Shaping a nanobody interface against a thioredoxin-like protein

The target is a thioredoxin-like fold domain-containing protein from Bacillota, and the binder is a nanobody (VHH) of 124 residues.

Target sequence: MKHVRMMYLKGCPHCKAAFAMVKQLQEAYPELRDIHIETIEEQEHKELADSLDYWYVPTYFVDGEKLLEGVPSVDQIERVLRAAL

Starting design: EVQLVESGGGVVQPGGSLRLSCAASGFTVSGNDLYWYRQAAGIERELIAAIIGDDFAYYVDSVKGRFTISRDNSENTMYLQMNSLRAEDTGLYYCARGTGYYYRGGREKNIDSWGQGTLVTVSS

Structure prediction before any mutation:
């Protein structure tokens, strides 16, 4: 499985929605349940956040490639998860 | 001019129900991120429910299963159906529109419009 990284801000509504979308998808689809997402709160990891090419939260990287940045949808989150398989 | 006007607040007993409305003008509720926030006395406003994008509903754990967020595009209005109300649900309830983007760094406001608030009091 590929490495999945999520950059987020505590208190961000889009980030909260993205977490809920992942939970919903993993509950519905057994093949997605073993995907581990490294979740990084950017203010707790400022040097790492500054080294990454993103502007908006949430942002998902799969093996270092940015696949989703900004307003999440369930379809977009599913595409990110399936790209990690 | 973007405006959001809440209504439907009131005094209700524990276990009761209320439906809050958020009438929008100056934009369409369709295609916008819309939120309900709650503010109890002495506490900062807290997000409790959201519609993100077209149809994804999000709820914080304390209200999940009891509250339902919805919208009616033909009336340009968002709703919060609140069931099984508890004393801790007492507070000012605000609807809000998101900017569509949440910048990294945590400095920028991500809500561009707030309603005035409607008071919900749950007391026996």
């Amino acid at each position: 499985m590929k490495h999945v990284r999520m950059m987020y801000l505590k208190g961000c509504p889009h980030c909260k929605a993205a977490f809920a979308m992942v939970k919903q998808l993993q509950e519905a689809y057994p093949e997605l349940r073993d995907i581990h997402i490294e979740t990084i709160e950017e203010q707790e990891h400022k040097e790492l956040a500054d080294s990454l090419d993103y502007w908006y939260v949430p942002t998902y990287f799969v093996d270092g490639e940015k696949l989703l940045e900004g307003v999440p949808s369930v379809d977009q989150i599913e595409r990110v998860l399936r790209a990690a398989l | 001019e973007v405006q959001l006007v809440e209504s439907g607040g009131g005094v209700v007993q524990p276990g009761g129900s209320l439906r809050l409305s958020c009438a929008a003008s100056g934009f369409t509720v369709s295609g916008n991120d819309l939120y309900w926030y709650r503010q109890a006395a002495g506490i900062e406003r807290e997000l409790i429910a959201a519609i993100i994008g077209d149809d994804f509903a999000y709820y914080v754990d304390s209200v999940k299963g009891r509250f339902t967020i919805s919208r009616d595009n033909s009336e340009n209005t968002m709703y919060l159906q609140m069931n099984s109300l508890r004393a801790e649900d007492t507070g000012l309830y605000y609807c809000a529109r998101g900017t569509g983007y949440y910048y990294r760094g945590g400095r920028e406001k991500n809500i561009d419009s707030w309603g005035q608030g409607t008071l919900v009091t749950v007391s026996s």

All structures and binding changes here are computed predictions, not measurements. Numbering runs sequentially along each chain rather than following an antibody scheme. Target residues are always marked as such, and all others belong to the binder.

The starting design rests on two patches. At a target helix, CDR1 residues Asp33 and Tyr35 hydrogen-bond to target His14, while Tyr35 and framework Leu47 touch target Pro13. CDR2 lays Ile52, Phe56 and Tyr58 along the same helix, from target His14 to Met21. CDR3 covers the second patch, mostly loops, where Tyr102 and Arg104 pair their backbones with target Val57 and Trp55, respectively.

1. Tyr35Arg+Tyr103Gly replaces two rings: Tyr35 meets target Pro13 and His14, and Tyr103 leans on target Tyr56. The prediction flags this variant as probably far looser than the start, which stays the best design so far. No reliable bound arrangement emerges. Losing aromatic contact at both patches may be responsible, but the two effects cannot be separated.

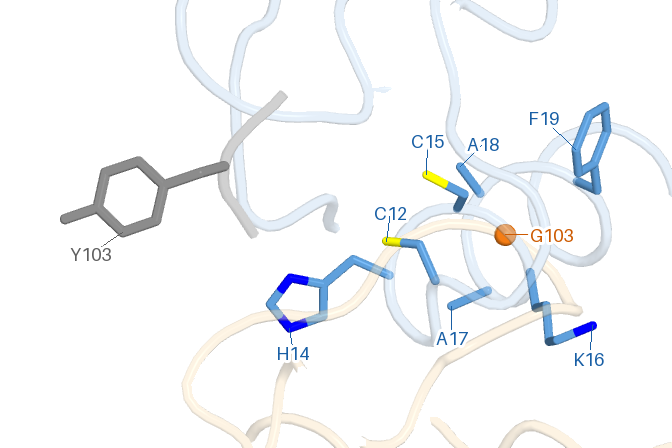
Tyr103Gly laid onto the earlier design's pose, with the old side chain gray, the new one orange and target residues, including Cys12, His14 and Lys16, blue. Here and below, any dashes link polar atoms that lie close in one sampled model; some don't hold up in repeat predictions, and the text doesn't count them.

2. Ile52His puts a polar ring where isoleucine lies against target His14. If this mutation is made, binding is expected to be much poorer than in the start. The nanobody can no longer be placed with confidence, which suggests that this spot prefers an aliphatic side chain to a ring needing hydrogen-bond partners.

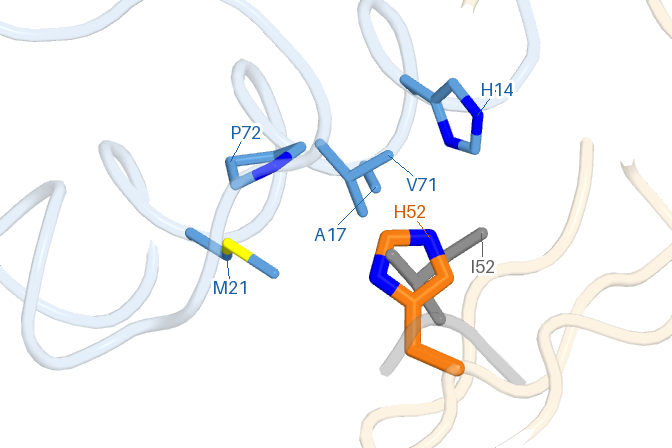
Ile52His with target His14, Ala17 and Met21.

3. Asp33Leu+Ile52Leu changes two neighbors of target His14, one hydrogen-bonded to it and one packed against it. The pair seems to help predicted binding and becomes the best design so far. Leu33 trades the hydrogen bond for contact with target Val71, Leu52 shifts to target Ala17, and Tyr58 also reaches that alanine. Added nonpolar contact is a plausible cause, though neither mutation can take the credit alone.

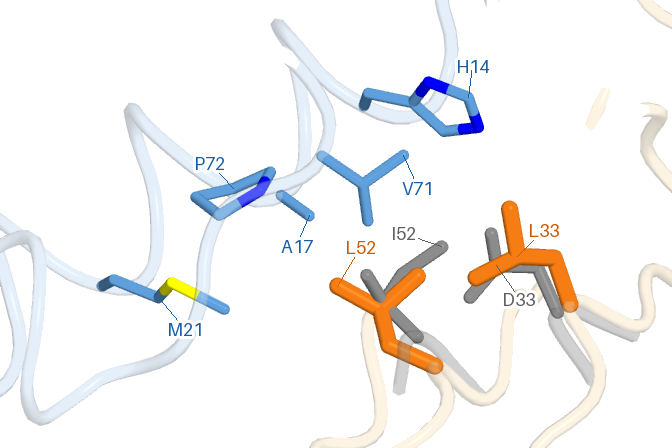
Asp33Leu+Ile52Leu with target His14, Ala17 and Val71.

4. Phe56Asp swaps a ring that covers target Ala20, Met21 and Val74 for a short acid. The variant is predicted to be far looser than the best design so far, and its placement is uncertain. A carboxylate is costly to take out of water, and these nonpolar neighbors probably offer little in return.

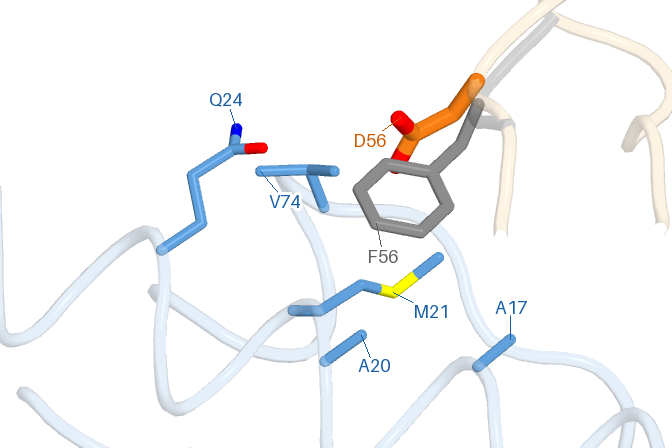
Phe56Asp laid onto the earlier design's pose, with target Ala20, Met21 and Val74.

5. Tyr58Val shrinks a residue lying over target Lys16, Ala17 and Ala20. With this mutation, binding is expected to be better, and it is carried forward alongside Leu33 and Leu52. Valine keeps target Lys16 and Ala17 but no longer reaches target Ala20. The contacts alone do not explain the gain, although a compact side chain may let CDR2 settle more easily against the helix.

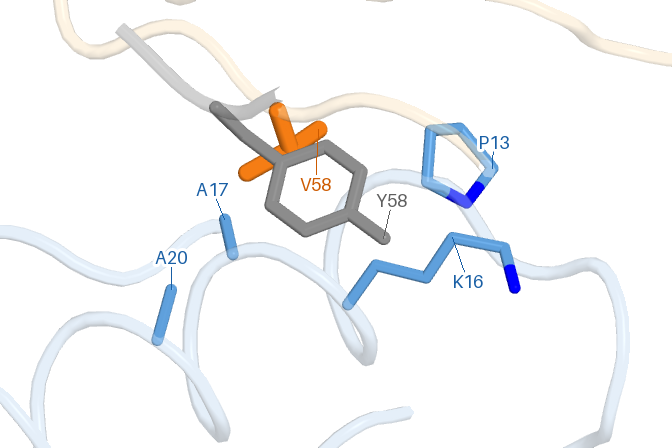
Tyr58Val with target Lys16, Ala17 and Ala20.

6. Leu33Met+Ala50His+Phe56Met alters the contact with target Val71, an alanine that grazes target Pro13, and the ring over target Ala17, Ala20, Met21 and Val74. The combination seems to hurt modelled binding badly, leaving no dependable pose. Histidine may crowd the proline, or flexible methionines may pack less well than the residues they replace.

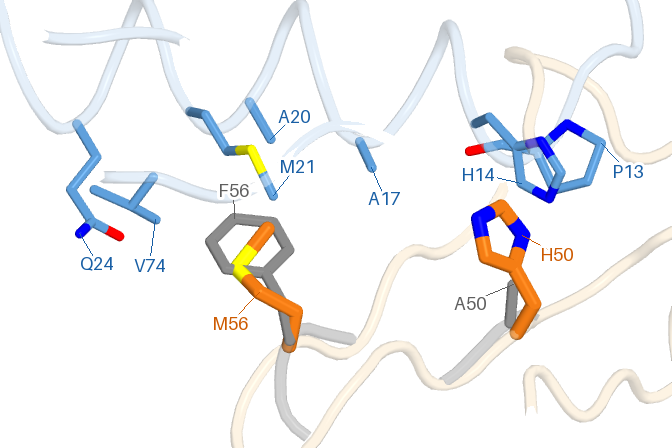
Ala50His+Phe56Met laid onto the earlier design's pose, with target Pro13, Ala17 and Met21.

7. Leu33Asp+Phe56Tyr restores the acid where leucine touches target Val71 and adds a hydroxyl to the ring beside target Met21. In the prediction, this variant is probably indistinguishable from the best design so far, and it is not kept. Asp33 regains its hydrogen bond to target His14 as Tyr35 loses its own. Leu52 moves from target Ala17 to His14, Ala50 meets target Pro13, and Tyr56 retains only target Ala17 and Met21. The gains and losses appear to cancel.

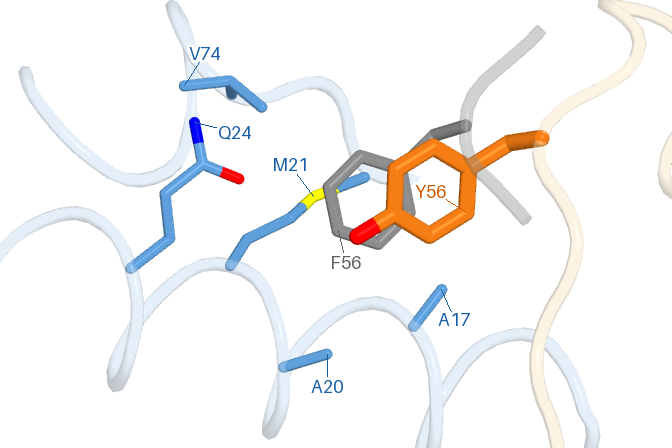
Phe56Tyr with target Ala17, Ala20, Met21 and Val74.

8. Tyr35Ser+Val58Phe+Gly105Tyr trims the ring at target Pro13 and His14, enlarges the valine at target Lys16 and Ala17, and replaces a glycine whose backbone hydrogen-bonds to target Glu42 and Gln43. If all three are made, predicted binding is much poorer. No trustworthy complex results, so the cause is unclear: a gap at position 35 and crowding at the other two are all possible.

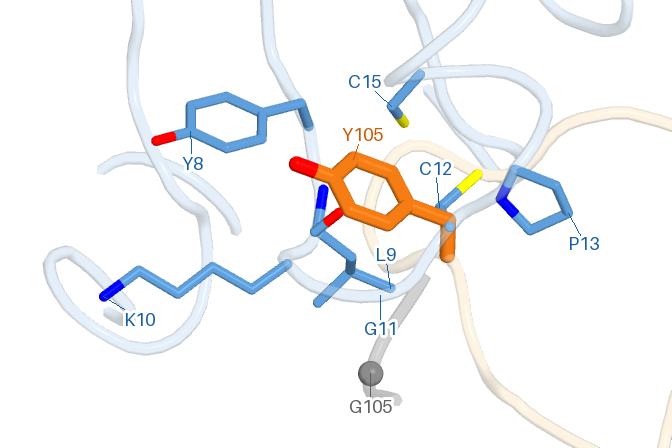
Gly105Tyr laid onto the earlier design's pose, with target Leu9, Cys12 and Pro13.

9. Leu52Asn+Tyr101Leu+Tyr103Thr makes the residue on target Ala17 polar and removes both rings that rest on target Tyr56. Together they seem to hurt computed binding severely, and the nanobody finds no well-defined position. Smaller side chains probably cover the target tyrosine poorly, though polarity at position 52 could also contribute, as Ile52His suggests.

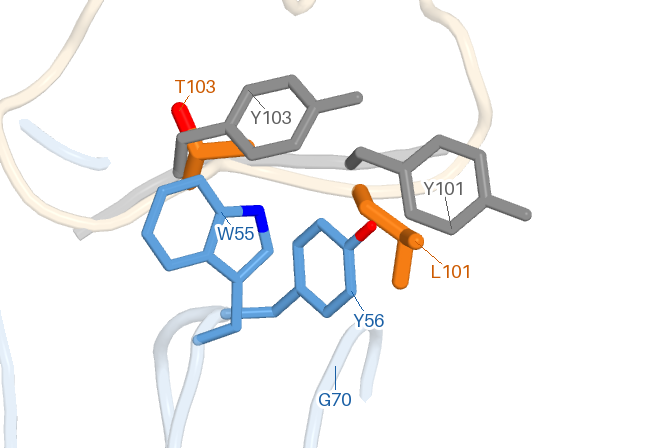
Tyr101Leu+Tyr103Thr with target Trp55, Tyr56 and Gly70.

10. Arg104Tyr replaces a residue that forms a salt bridge with target Asp50, lies against target Ala49, Tyr54 and Trp55, and hydrogen-bonds to the backbones of target Ala49 and Trp55. The prediction flags it as far looser than the best design so far, with no reliable placement. Tyrosine offers a flat surface for packing, but it likely cannot replace arginine's charge and flexible reach.

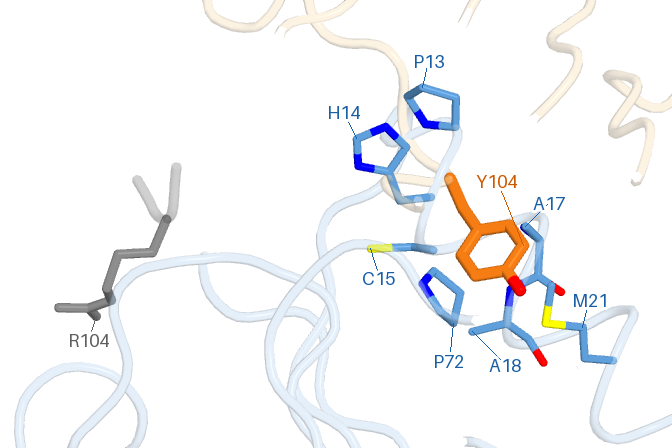
Arg104Tyr laid onto the earlier design's pose, with target Pro13, His14 and Ala17.

11. Val58Phe, now alone, returns a ring to the position touching target Lys16 and Ala17. If it is made, binding is expected to be poorer. Phenylalanine keeps both contacts, but Leu52 and Phe56 lose target Ala17, and Lys64 comes near the similarly charged target Lys23. Read with Tyr58Val, this suggests that a ring here disturbs how its neighbors sit.

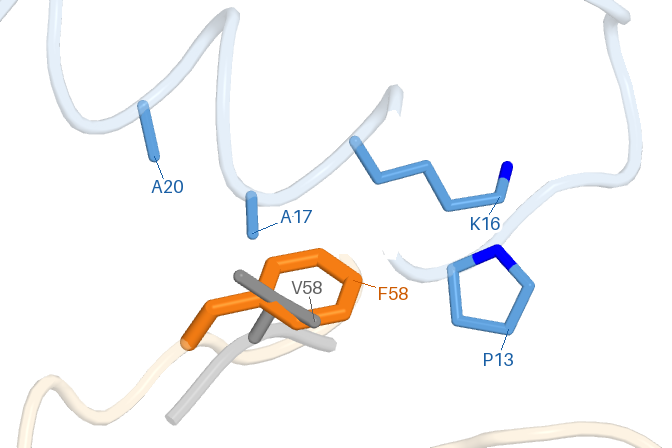
Val58Phe with target Pro13, Lys16 and Ala17.

12. Leu52Ile+Phe56Leu changes the branching of the residue on target Ala17 and removes the ring spanning target Ala17, Ala20, Met21 and Val74. The pair seems to hurt predicted binding greatly. Ile52 touches target His14 and Ala17, while Leu56 reaches only target Ala17 and Met21. Tyr56 has that same reduced reach in variant 7 with no overall penalty, so the loss may reflect the missing ring, the isoleucine's shape or both.

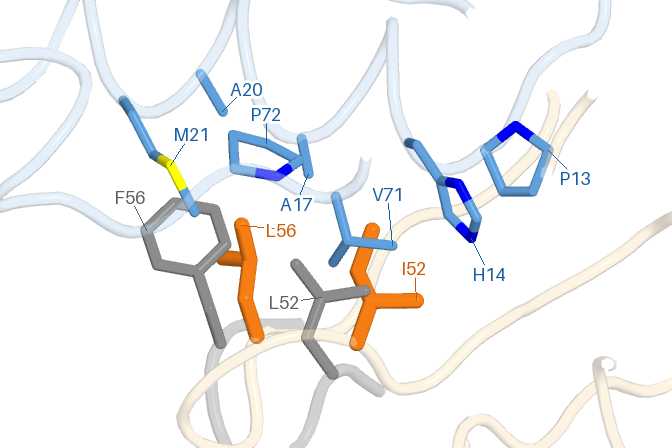
Leu52Ile+Phe56Leu with target His14, Ala17 and Met21.

13. Asp54Trp+Gly105Tyr adds large rings at an aspartate that skims target Ser73 and Val74 and at the glycine bonded to target Glu42 and Gln43. The variant is modelled as far looser than the best design so far. Trp54 finds no lasting partner. Tyr105 keeps the bond to target Glu42, touches target Lys46 and hydrogen-bonds to target Asp50, but loses target Gln43. The new contacts may come at the price of a loop shape that suits glycine, though Trp54 could share the blame.

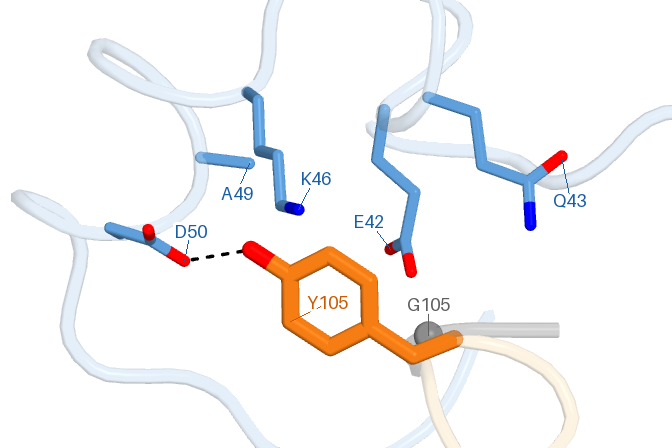
Gly105Tyr with target Glu42, Gln43, Lys46 and Asp50.

14. Tyr102Ile+Gly106Gln replaces the ring nestled among target Leu9, Cys12, Pro13 and Val57, and a glycine lightly touching target Leu9, Glu42 and Gln43. With both made, binding is expected to be much poorer. Ile102 preserves the backbone bond to target Val57 but exchanges target Leu9 for His14, and Gln106 only brushes target Leu9. A branched side chain may fill the ring's space badly, or the loop may miss glycine's flexibility.

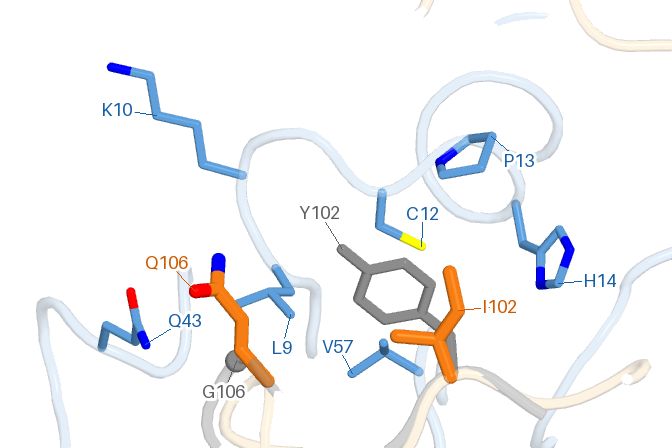
Tyr102Ile+Gly106Gln with target Leu9, Cys12, Pro13 and Val57.

15. Leu52Trp+Tyr102Thr enlarges the residue on target Ala17 and shortens the one between target Leu9, Cys12, Pro13 and Val57. This seems to hurt modelled binding heavily, and no convincing bound arrangement remains. Tryptophan may be too bulky for the helix face, and threonine too small to stand in for the ring.

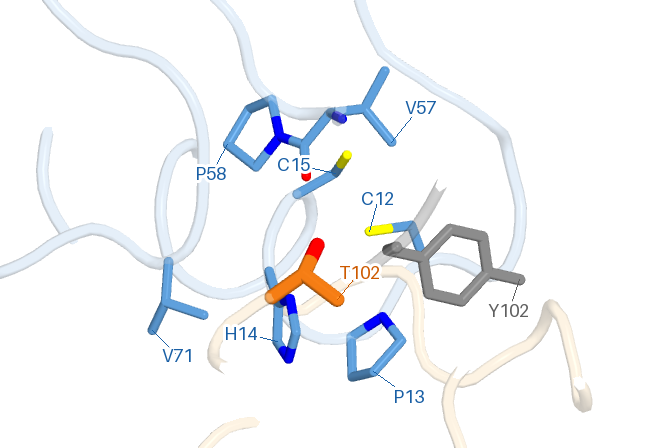
Tyr102Thr laid onto the earlier design's pose, with target Cys12, Pro13 and Val57.

16. Arg104Gly removes the side chain that pairs with target Asp50 and lies along target Ala49, Tyr54 and Trp55. The prediction marks the variant as far looser than the best design so far and cannot place it reliably. Glycine could in principle still make the backbone bond to target Trp55, so this result, like Arg104Tyr, points to the arginine side chain itself.

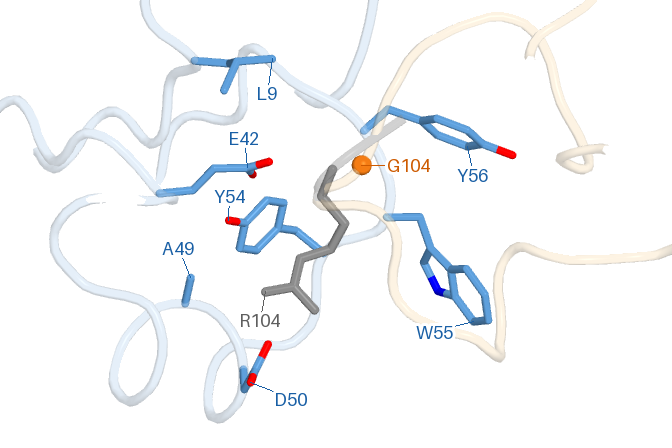
Arg104Gly with target Ala49, Asp50, Tyr54 and Trp55.

17. Leu33Asp+Phe56Tyr+Thr99Leu repeats the mutations of variant 7, beside target Val71 and Met21, and also changes a CDR3 threonine that has no steady contact with the target. If these are made, binding is expected to be much better, and all three enter the best design so far. The contacts rearrange as in variant 7, with Asp33 and Leu52 on target His14, and Val58 additionally reaches target Pro13. Since the pair alone is about neutral, Thr99Leu makes the difference in this background. Yet Leu99 has no steady target contact either, so it may act indirectly, perhaps by steadying CDR3.

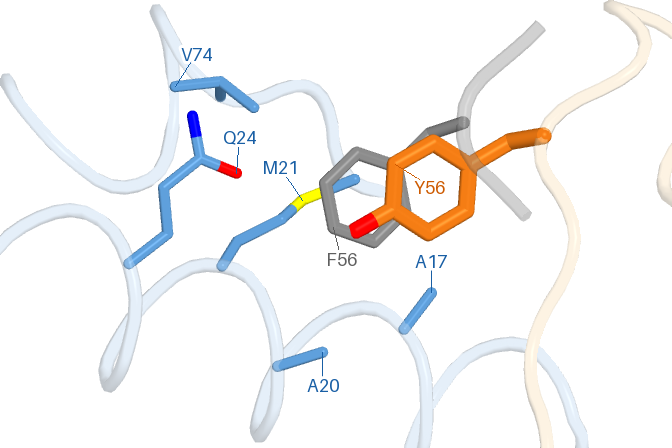
Phe56Tyr with target Ala17, Ala20, Met21 and Val74.

18. Val58Ala+Tyr101Phe trims the valine on target Pro13, Lys16 and Ala17 and takes the hydroxyl from a ring on target Tyr56. The pair seems to hurt predicted binding sharply. Phe101 keeps its partner, while Ala58 holds only target Pro13. Nearby, Tyr35 loses target Pro13, Leu47 loses target Lys16 and binder Tyr56 loses target Met21, although other contacts form, including a hydrogen bond from the Tyr59 backbone to target Lys16. These shifts along the helix suggest that alanine is too small, but its effect is not isolated.

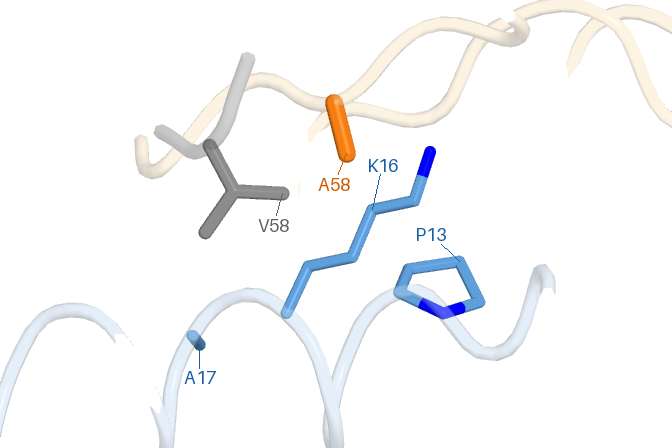
Val58Ala with target Pro13, Lys16 and Ala17.

19. Gly106Asn adds a side chain where glycine just grazes target Leu9, Glu42 and Gln43. The prediction flags it as probably looser than the best design so far, and it is not kept. Asn106 makes only a faint contact with target Leu9, and Arg104 loses its hydrogen bond to the backbone of target Ala49. Glycine may permit a turn that positions the arginine.

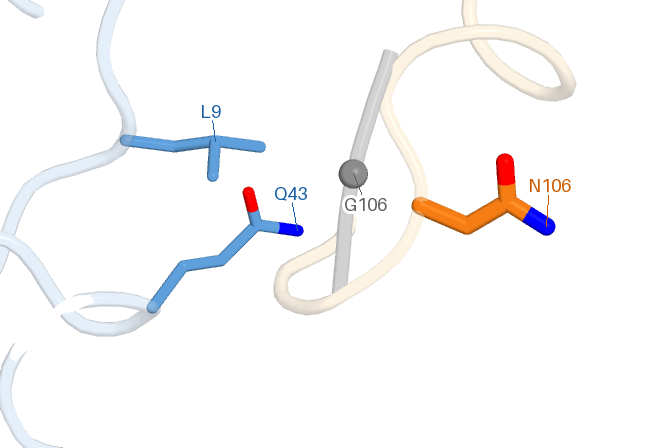
Gly106Asn with target Leu9 and Gln43.

The best design overall is variant 17, which differs from the start by Ile52Leu+Phe56Tyr+Tyr58Val+Thr99Leu. It is predicted to bind far better than the start, and its interface is modelled with confidence.

Final design: EVQLVESGGGVVQPGGSLRLSCAASGFTVSGNDLYWYRQAAGIERELIAAILGDDYAVYVDSVKGRFTISRDNSENTMYLQMNSLRAEDTGLYYCARGLGYYYRGGREKNIDSWGQGTLVTVSS

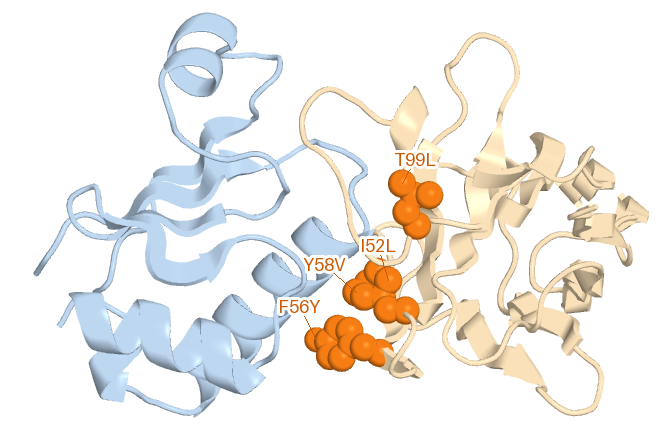
The whole final complex, with the target pale blue, the binder pale orange and the side chains that differ from the start as orange spheres.

At the target's loops, the predictions favor keeping CDR3 positions 101 to 106 intact. The clearest case is Arg104, which combines a salt bridge to target Asp50 with packing against target Tyr54 and Trp55. They also favor Tyr102 beside target Cys12 and Val57, and rings at 101 and 103 on target Tyr56, though that evidence comes from combined mutations. Glycine is preferred at 106 and probably at 105.

Along the target helix, the predictions favor closely sized, largely nonpolar side chains: leucine at 52, phenylalanine or tyrosine at 56 and valine at 58, with Tyr35, Leu47 and Ala50 around target Pro13. Position 33 accommodates aspartate facing target His14 or leucine facing target Val71, and leucine at 99 is favored despite having no steady target contact. They argue against histidine at 52, an acid at 56, a ring at 58, loss of the arginine at 104 and added bulk at the two glycines that follow it.